# Designing a minibinder against thioredoxin

The target is thioredoxin from Desulfurobacteriaceae.

Target sequence: MEVKLILFSSKECSRCLALKSKLKELALEFGALFEEVDIDENRELAAERMVFSAPVVVLEVDGRESARWAGIFPLFPIESLLRRISS

Starting binder sequence: NEEEEEEENLTPEILEEYAAALKRSIDRQKRLIKNGKKKEFEKQKKATLLRYKAAAKNKKFRKYLKKNEPDLYKLMLIWIKIFAQ

Co-folded model of the target and the binder:
Amino acid sequence: MEVKLILFSSKECSRCLALKSKLKELALEFGALFEEVDIDENRELAAERMVFSAPVVVLEVDGRESARWAGIFPLFPIESLLRRISS
Amino acid sequence: NEEEEEEENLTPEILEEYAAALKRSIDRQKRLIKNGKKKEFEKQKKATLLRYKAAAKNKKFRKYLKKNEPDLYKLMLIWIKIFAQ
Repeated sequence: MEVKLILFSSKECSRCLALKSKLKELALEFGALFEEVDIDENRELAAERMVFSAPVVVLEVDGRESARWAGIFPLFPIESLLRRISS
Repeated sequence: NEEEEEEENLTPEILEEYAAALKRSIDRQKRLIKNGKKKEFEKQKKATLLRYKAAAKNKKFRKYLKKNEPDLYKLMLIWIKIFAQ
């Protein structure tokens, strides 16, 4: 079972550095992969994934999207879902 | 199917954030043209067209815009035509 957190970011996203750090820590804690995608440099991928702003976080399990979060959001739901998947 | 699962994750809160981001993007395009930034506009034109076309093609976001932001929806379609030239 492969669990992945994907952060879609942009250069204009002031919160993305802090969010990136926290998501990397969560991924490490739960044995998940972490990936960052700059939407300014990856417009086709962002479009294919229905990502039309930054930040957007996507949680995948075995390549299938389980959840997403956009804009301003608490981290607890992400942590809770990772904990449930990993148990 | 993955496309249906991704669309189900487009909550009203996410759609509102996407609409706000679209407004900011269109305002930036207007400013680039107004300020004579032709090179900057042309450099990102193709990528911006892809973004707007994908947004217009997304059933949930299109429905959201038509209901809640009809003027923004019309502006997005206008800019798609501008970029296609």

Nothing here was measured in the laboratory: all structures and all effects on binding are computed predictions.

## N9H

What happens when Asn9, in the binder's first helix, becomes histidine? The swap is predicted to impair binding. Asn9 hydrogen-bonds to the target's Glu65 and rests against Ala67 and Arg68. Histidine bonds to the backbone of Glu65 and lies against Glu65 and Ser66 instead. Farther away, binder Glu17 loses target Ala70, and binder Ala54 loses target Phe52, so the ring may seat the binder less snugly. The starting design remains the parent, the best design so far, on which each mutant is built.

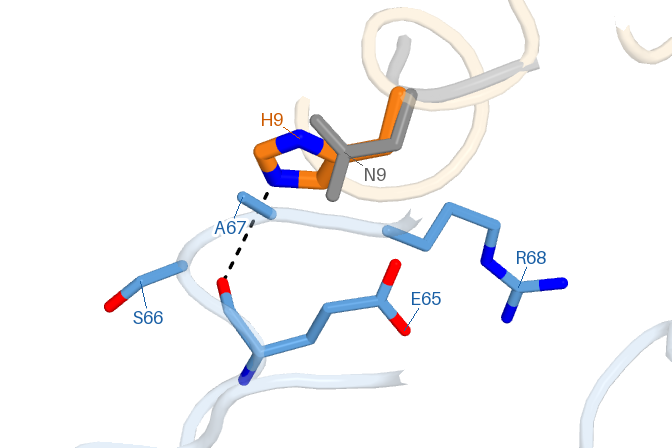
N9H beside target Glu65, Ser66, Ala67 and Arg68, with the old side chain gray, the new one orange and target residues blue. These views use one predicted model apiece and draw its polar contacts as dashes; the discussion ignores those that don't recur across predictions.

## N9H, Y18M and N58M

How does the same histidine fare with methionines at positions 18 and 58? Predicted affinity decreases sharply, and the mutant has no reliable docked arrangement. In the parent, Tyr18 of the second helix lies along the target's Met50 to Ser53 loop and hydrogen-bonds to Arg68 and the Met50 backbone, while the binder's loop residue Asn58 only grazes the target. Losing tyrosine's ring and hydroxyl is a plausible cause, though the swaps are not separated here.

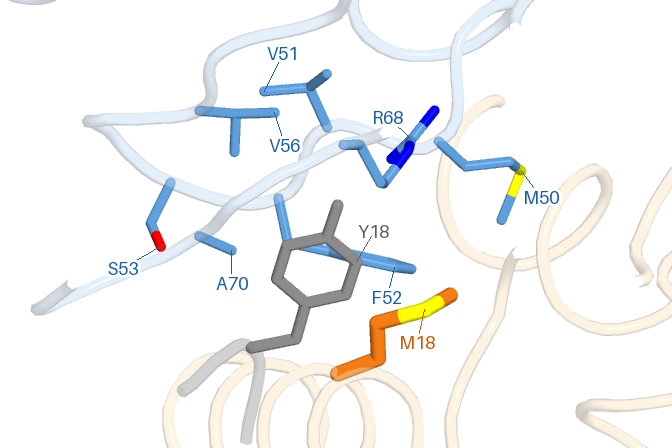
Y18M with target Met50, Val51, Phe52, Ser53 and Arg68.

## N9I

Can a branched, nonpolar side chain stand in for Asn9? Isoleucine is predicted to be neutral, and the parent is kept. It gives up the hydrogen bond but fits against target Met50, Glu65 and Arg68. Elsewhere, binder Arg51 trades its bond to the target's Phe52 backbone for a salt bridge with Asp40, binder Leu50 meets target Arg43, and binder Leu10 leaves target Arg68. Gains and losses appear to cancel, suggesting that a hydrogen bond at position 9 is dispensable.

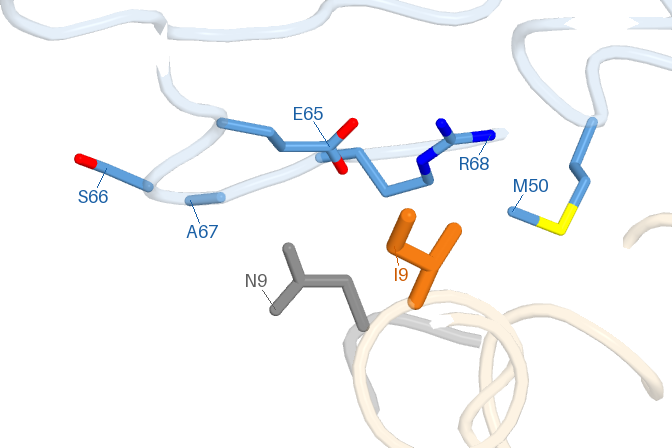
N9I among target Met50, Glu65, Ala67 and Arg68.

## I14G

What follows if Ile14, in the second helix, is reduced to glycine? This is predicted to be strongly deleterious, leaving no dependable model of the complex. Ile14 presses against Arg68 and Ala70 on a target strand. Glycine has no side chain to cover that surface and also tends to destabilize helices, and either effect could contribute.

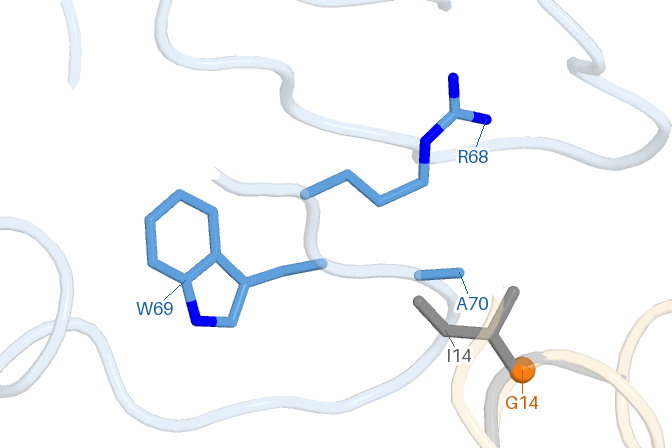
I14G, overlaid on the parent's pose, near target Arg68, Trp69 and Ala70.

## E3W, E5D and A55F

What do two aromatic rings and a shorter acid bring? Predicted affinity is lower. In the first helix, Glu3 brushes target Met50, whereas Trp3 finds no lasting partner. Asp5 forms a salt bridge with target Arg64, which Glu5 hardly reaches. In the third helix, Phe55 contacts target Phe52, as alanine already does. The extra bulk finds no new partners, but these contacts do not reveal which swap is costly.

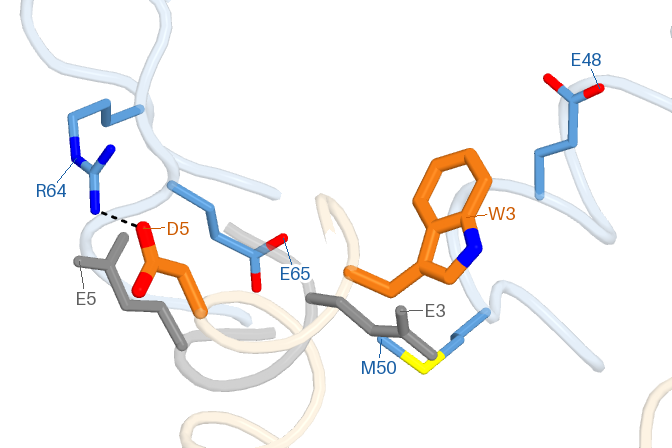
E3W and E5D with target Glu48, Met50, Arg64 and Glu65.

## Y18K

Could lysine take over from Tyr18? The swap is predicted to impair binding severely, and no convincing binding mode emerges. Tyrosine offers a flat ring to the target loop around Val51 and Phe52, together with hydrogen bonding. Lysine has no ring and would bring a positive charge near target Arg68, so it probably suits this site in neither shape nor charge.

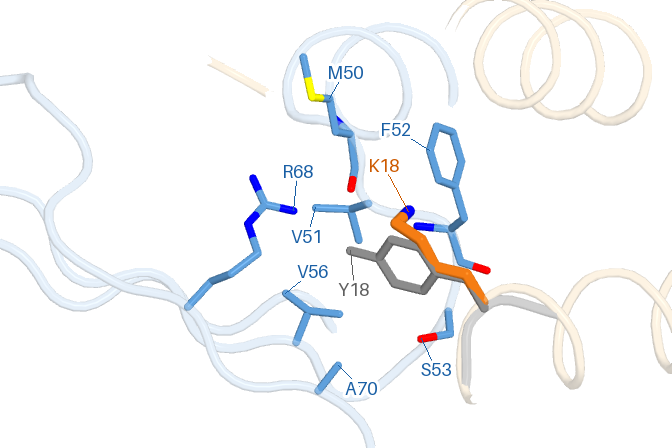
Y18K, overlaid on the parent's pose, with target Met50 to Ser53 and Arg68.

## E2R, A47G and A55D

How does the binder respond to a charge reversal in its first helix and the replacement of two alanines in its third? Predicted affinity decreases greatly, and the binder docks differently. Ala47 had rested on target Arg43, and Ala55 on target Phe52. Now Gly47 makes no stable contact, and Asp55 bonds to the backbone of target Ile72. Arg2, replacing a glutamate that skimmed target Gly63 and Arg64, touches Phe76 and pairs with Glu79. A charge facing Phe52 may disfavor the original arrangement, though the other swaps could share responsibility.

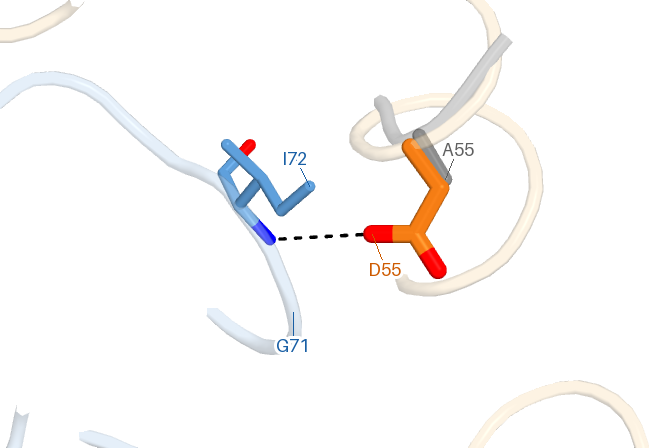
A55D, with the parent superimposed, near target Gly71 and Ile72.

## N9H, A21S and Y64F

What if His9 is accompanied by a serine in the second helix and a phenylalanine in the fourth? The combination is predicted to improve binding and becomes the new parent. His9 again bonds to the target's Glu65 backbone and lies against Glu65 and Ser66, but this time it also keeps contact with Arg68. Ser21 sits against target Ser53, as alanine did, and position 64 has no regular target contact with either ring. Binder Arg28 now reaches target Glu12, and binder Leu50 reaches target Arg43.

Since N9H alone lowers predicted affinity, the benefit seems to require one or both companions, perhaps through a subtle adjustment of the helices.

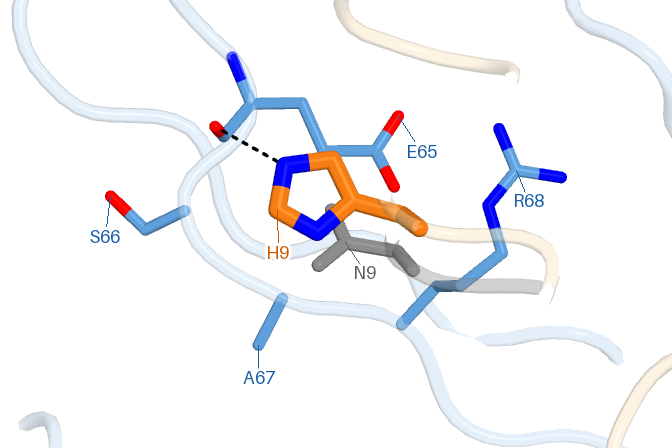
N9H with target Glu65, Ser66, Ala67 and Arg68.

## A20I

Does it matter if Ala20, in the second helix, grows into isoleucine? Predicted affinity is lower than the new parent's. Neither side chain holds a contact with the target, yet binder Ile14 loses touch with target Trp69. Isoleucine is bulkier and less helix-friendly than alanine, so it may disturb this helix indirectly.

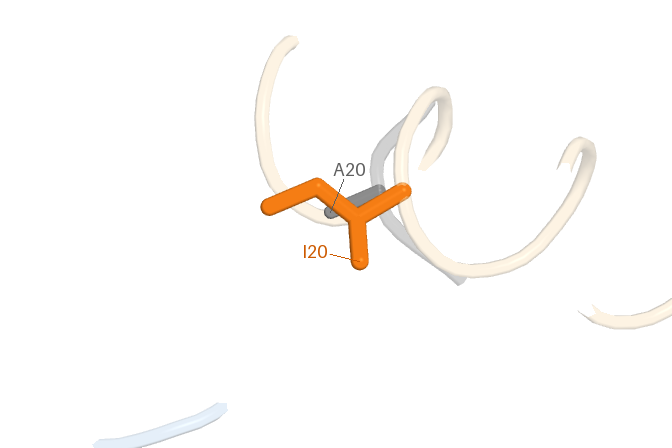
A20I, with no target residue close enough to be drawn.

## A20I, K23R and E40Q

And when two conservative swaps, in the second and third helices, join Ile20? Together they are predicted to be deleterious. None of these positions engages the target steadily, before or after. Even so, binder Glu5 loses the salt bridge it makes in the parent with target Arg64, binder Arg51 loses its bond to the target's Phe52 backbone, and binder Ala54 leaves target Ala47. A20I may be enough to account for the decline, given its effect alone.

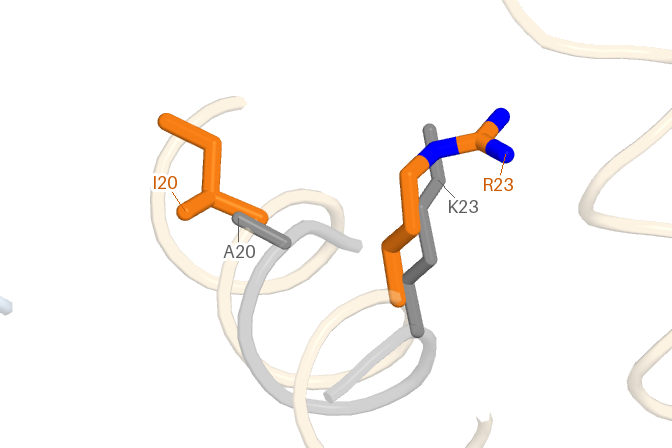
A20I and K23R, with no target residue near enough to show.

## W79L

What is the effect of replacing Trp79, in the fifth helix, with leucine? Predicted affinity drops steeply, and the binder shifts on the target. Neither residue has a lasting target contact. However, binder Glu6 and Glu7 come away from target Met50, His9 loses its backbone bond and moves against target Arg64, and Ile14 meets target Glu65. The large tryptophan may support the binder's own fold and so keep the contacting helices in register.

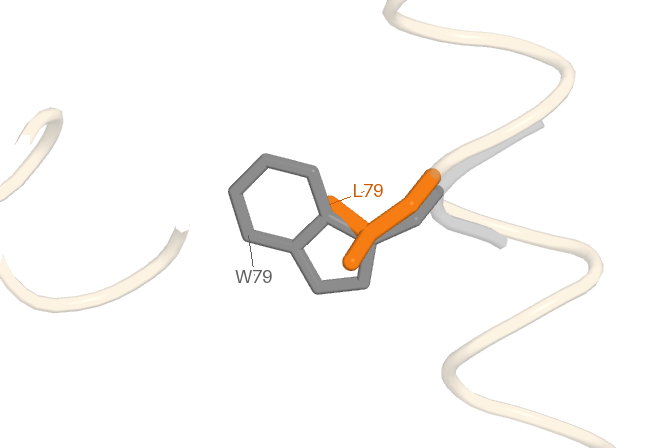
W79L, with the parent superimposed and no target residue within drawing range.

## Y18M

How does methionine at position 18 perform by itself? It is predicted to be highly deleterious. Met18 touches target Met50 and Arg68 but loses tyrosine's hydrogen bonds and its contacts with Val51, Phe52 and Ser53. The binder slides: its Leu22 now meets target Phe52, its Glu6 and Glu7 leave target Met50, and His9 loses its backbone bond. Taken with Y18K, this suggests that a long, flexible chain cannot replace the rigid ring and its hydroxyl.

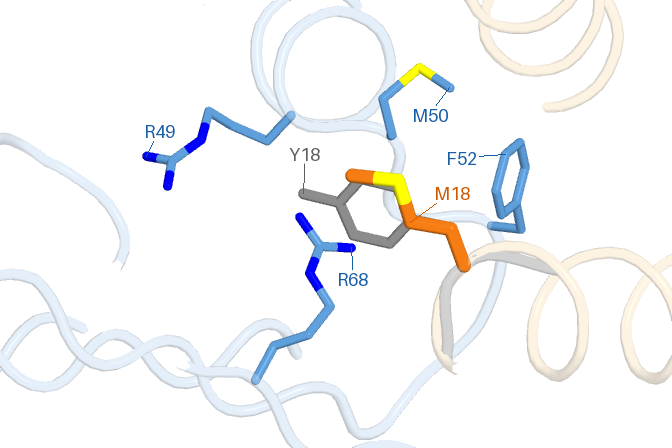
Y18M, with the parent superimposed, beside target Arg49, Met50, Phe52 and Arg68.

## E17Q, L75K and F83M

What comes of neutralizing Glu17 while changing two hydrophobic residues in the fifth helix? Predicted affinity is far lower, with no trustworthy placement of the binder. In the parent, Glu17 of the second helix lies against target Ala70 and Gly71, while Leu75 and Phe83 have no steady partners on the target. The cause could lie at the interface, within the binder's fold, or both.

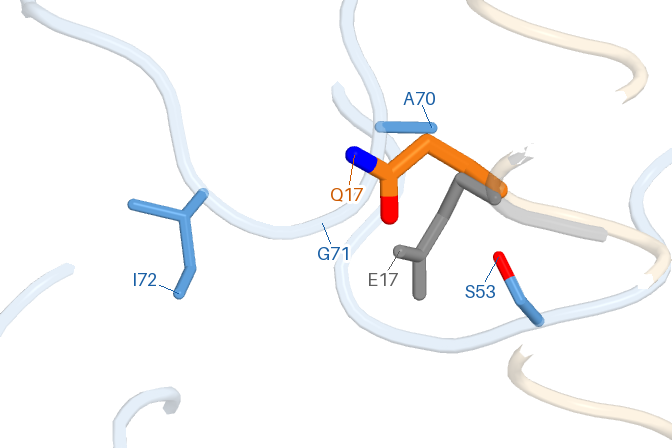
E17Q, overlaid on the parent's pose, near target Ser53, Ala70, Gly71 and Ile72.

## E6R

What does reversing the charge of Glu6, in the first helix, do? Predicted affinity increases, and this mutant becomes the parent. Glu6 forms a salt bridge with target Arg49 but also sits near the negative Glu65. Arg6 keeps the packing against target Arg49 and Met50 and removes the acid beside Glu65, at the price of placing a positive charge near Arg49. Relieving one repulsion may outweigh creating another, although the contacts alone do not settle why. A salt bridge is not automatically worth keeping.

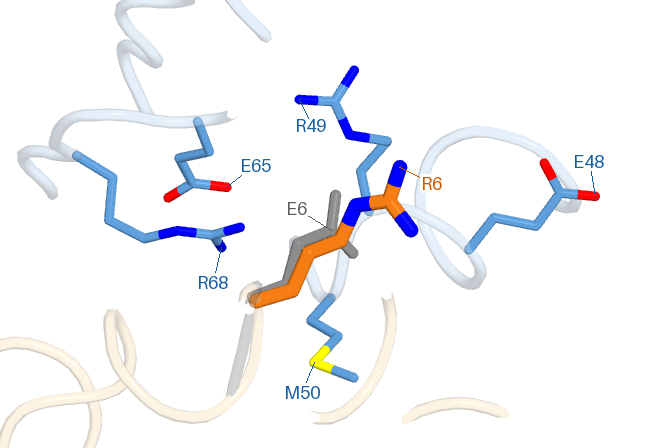
E6R among target Glu48, Arg49, Met50, Glu65 and Arg68.

## E17Q, K46P and A84S

How does Gln17 fare on this parent, with a proline in the third helix and a serine in the fifth? The set is predicted to impair binding heavily, and the complex can no longer be modelled with confidence. Lys46 and Ala84 have no regular target contacts in the parent. Proline could break its helix, but the change at Glu17, against target Ala70 and Gly71, is also a suspect.

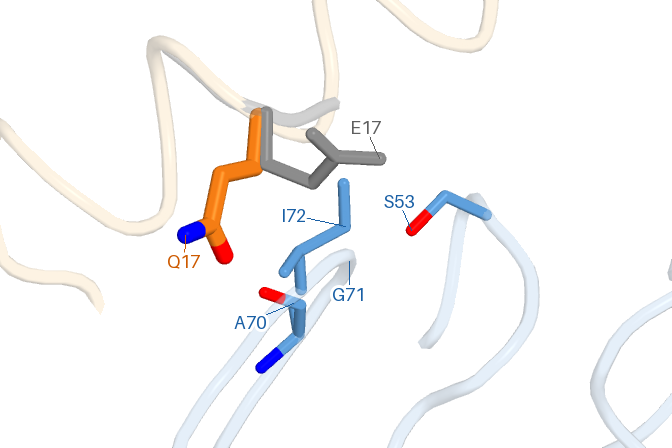
E17Q, laid over the parent's pose, with target Ser53, Ala70, Gly71 and Ile72.

## E17Q

What does glutamine at position 17 do alone? Predicted affinity falls dramatically, again without a reliable docking. This swap is therefore sufficient for a large predicted loss. Glutamine is almost the same size as glutamate, which points to the carboxylate's charge or hydrogen-bonding pattern. Yet Glu17 simply rests against target Ala70 and Gly71, with no salt bridge to the target, so its contacts leave the sensitivity unexplained.

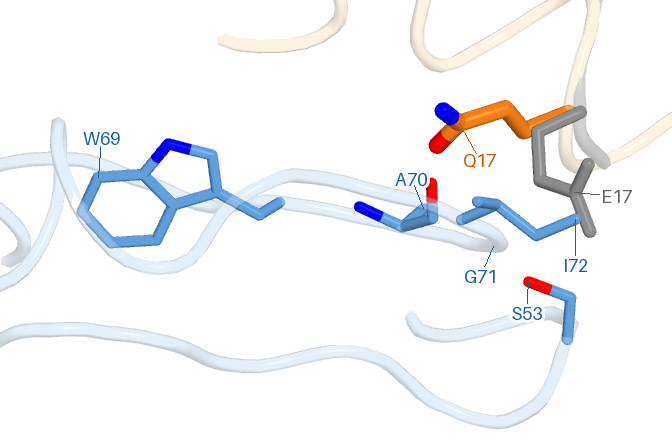
E17Q on the parent's pose, beside target Ser53 and Trp69 to Ile72.

## E17Q, R24S and L75K

Do a serine in the second helix and a lysine in the fifth alter the response to Gln17? Predicted affinity is again much lower than the parent's, and the binder finds no credible position. Neither Arg24 nor Leu75 contacts the target consistently in the parent. Because E17Q alone has a similar effect, this mutant says little about its companions, except that they do not compensate.

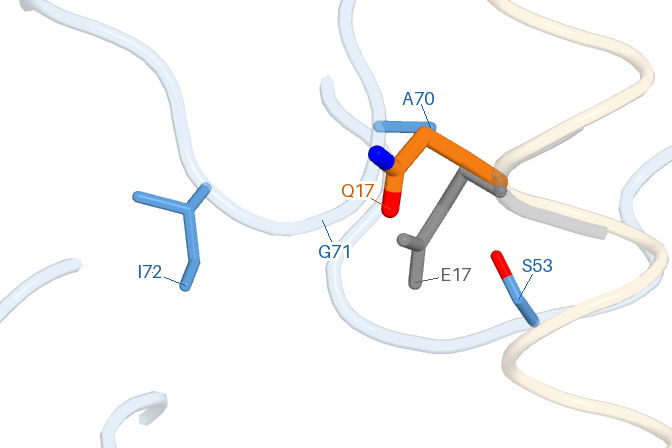
E17Q, placed on the parent's pose, near target Ser53, Ala70, Gly71 and Ile72.

## L10F, Y18M and F83L

What happens when Met18 comes with a ring at position 10 and a leucine at 83? The mutant is predicted to impair binding, and the binder is displaced. Leu10, in the loop after the first helix, packs against target Met50 and Arg68, whereas Phe10 merely grazes Glu65. Met18 again touches only target Met50 and Arg68, and position 83 stays out of steady contact. The first helix lets go of target Met50 and loses its salt bridge to Arg64. The shift resembles that with Y18M alone, though the predicted penalty is milder, against a different parent.

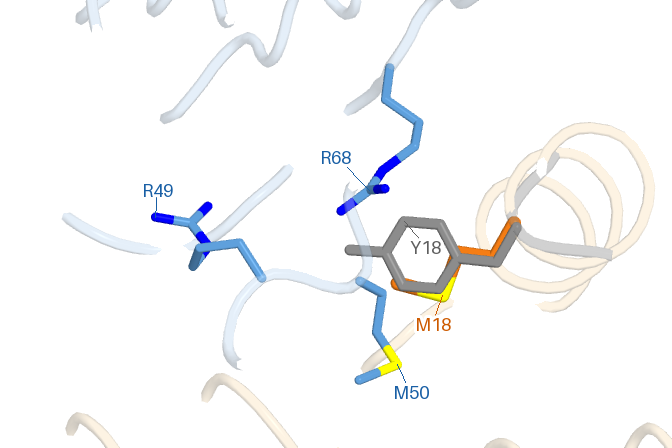
Y18M, with the parent superimposed, near target Arg49, Met50 and Arg68.

## What this target wants from a binder

The best design carries E6R, N9H, A21S and Y64F. Its predicted affinity is much higher than the starting design's, and its interface is modelled with confidence.

Final binder sequence: NEEEEREEHLTPEILEEYAASLKRSIDRQKRLIKNGKKKEFEKQKKATLLRYKAAAKNKKFRKFLKKNEPDLYKLMLIWIKIFAQ

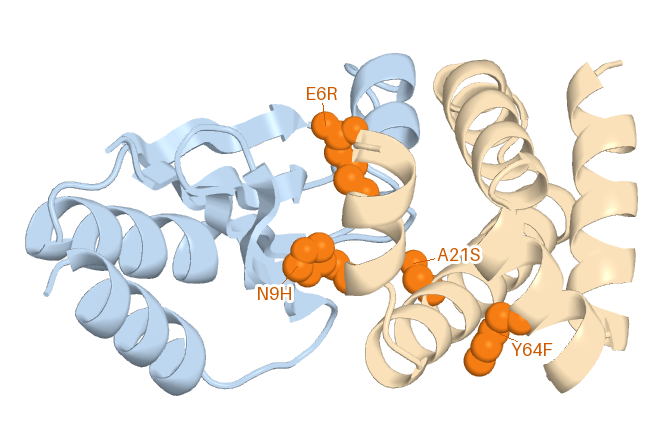
The final complex, with the target pale blue, the binder pale orange and side chains that differ from the start as orange spheres.

The predictions favor an interface centered on the binder's second helix. They call for tyrosine at 18, spanning the target's Met50 to Ser53 loop and bonding to Arg68; a hydrophobic isoleucine at 14, against target Arg68 to Ala70; and glutamate at 17, beside target Ala70 and Gly71.

Around this center, arginine is preferred to glutamate at binder position 6, and Leu10 helps cover target Met50. Position 9 accepts asparagine or isoleucine, while histidine is favored only alongside Ser21 and Phe64. Binder Glu5 and Arg28 pair with target Arg64 and Glu12, and the small Ala54 and Ala55 meet target Ala47 and Phe52, though none of these binder residues was varied alone.

The predictions argue against flexible replacements for Tyr18, glycine at 14 and glutamine at 17. They also discourage enlarging binder Ala20 to isoleucine or shrinking Trp79 to leucine, since even residues away from the target appear to influence how the binder sits.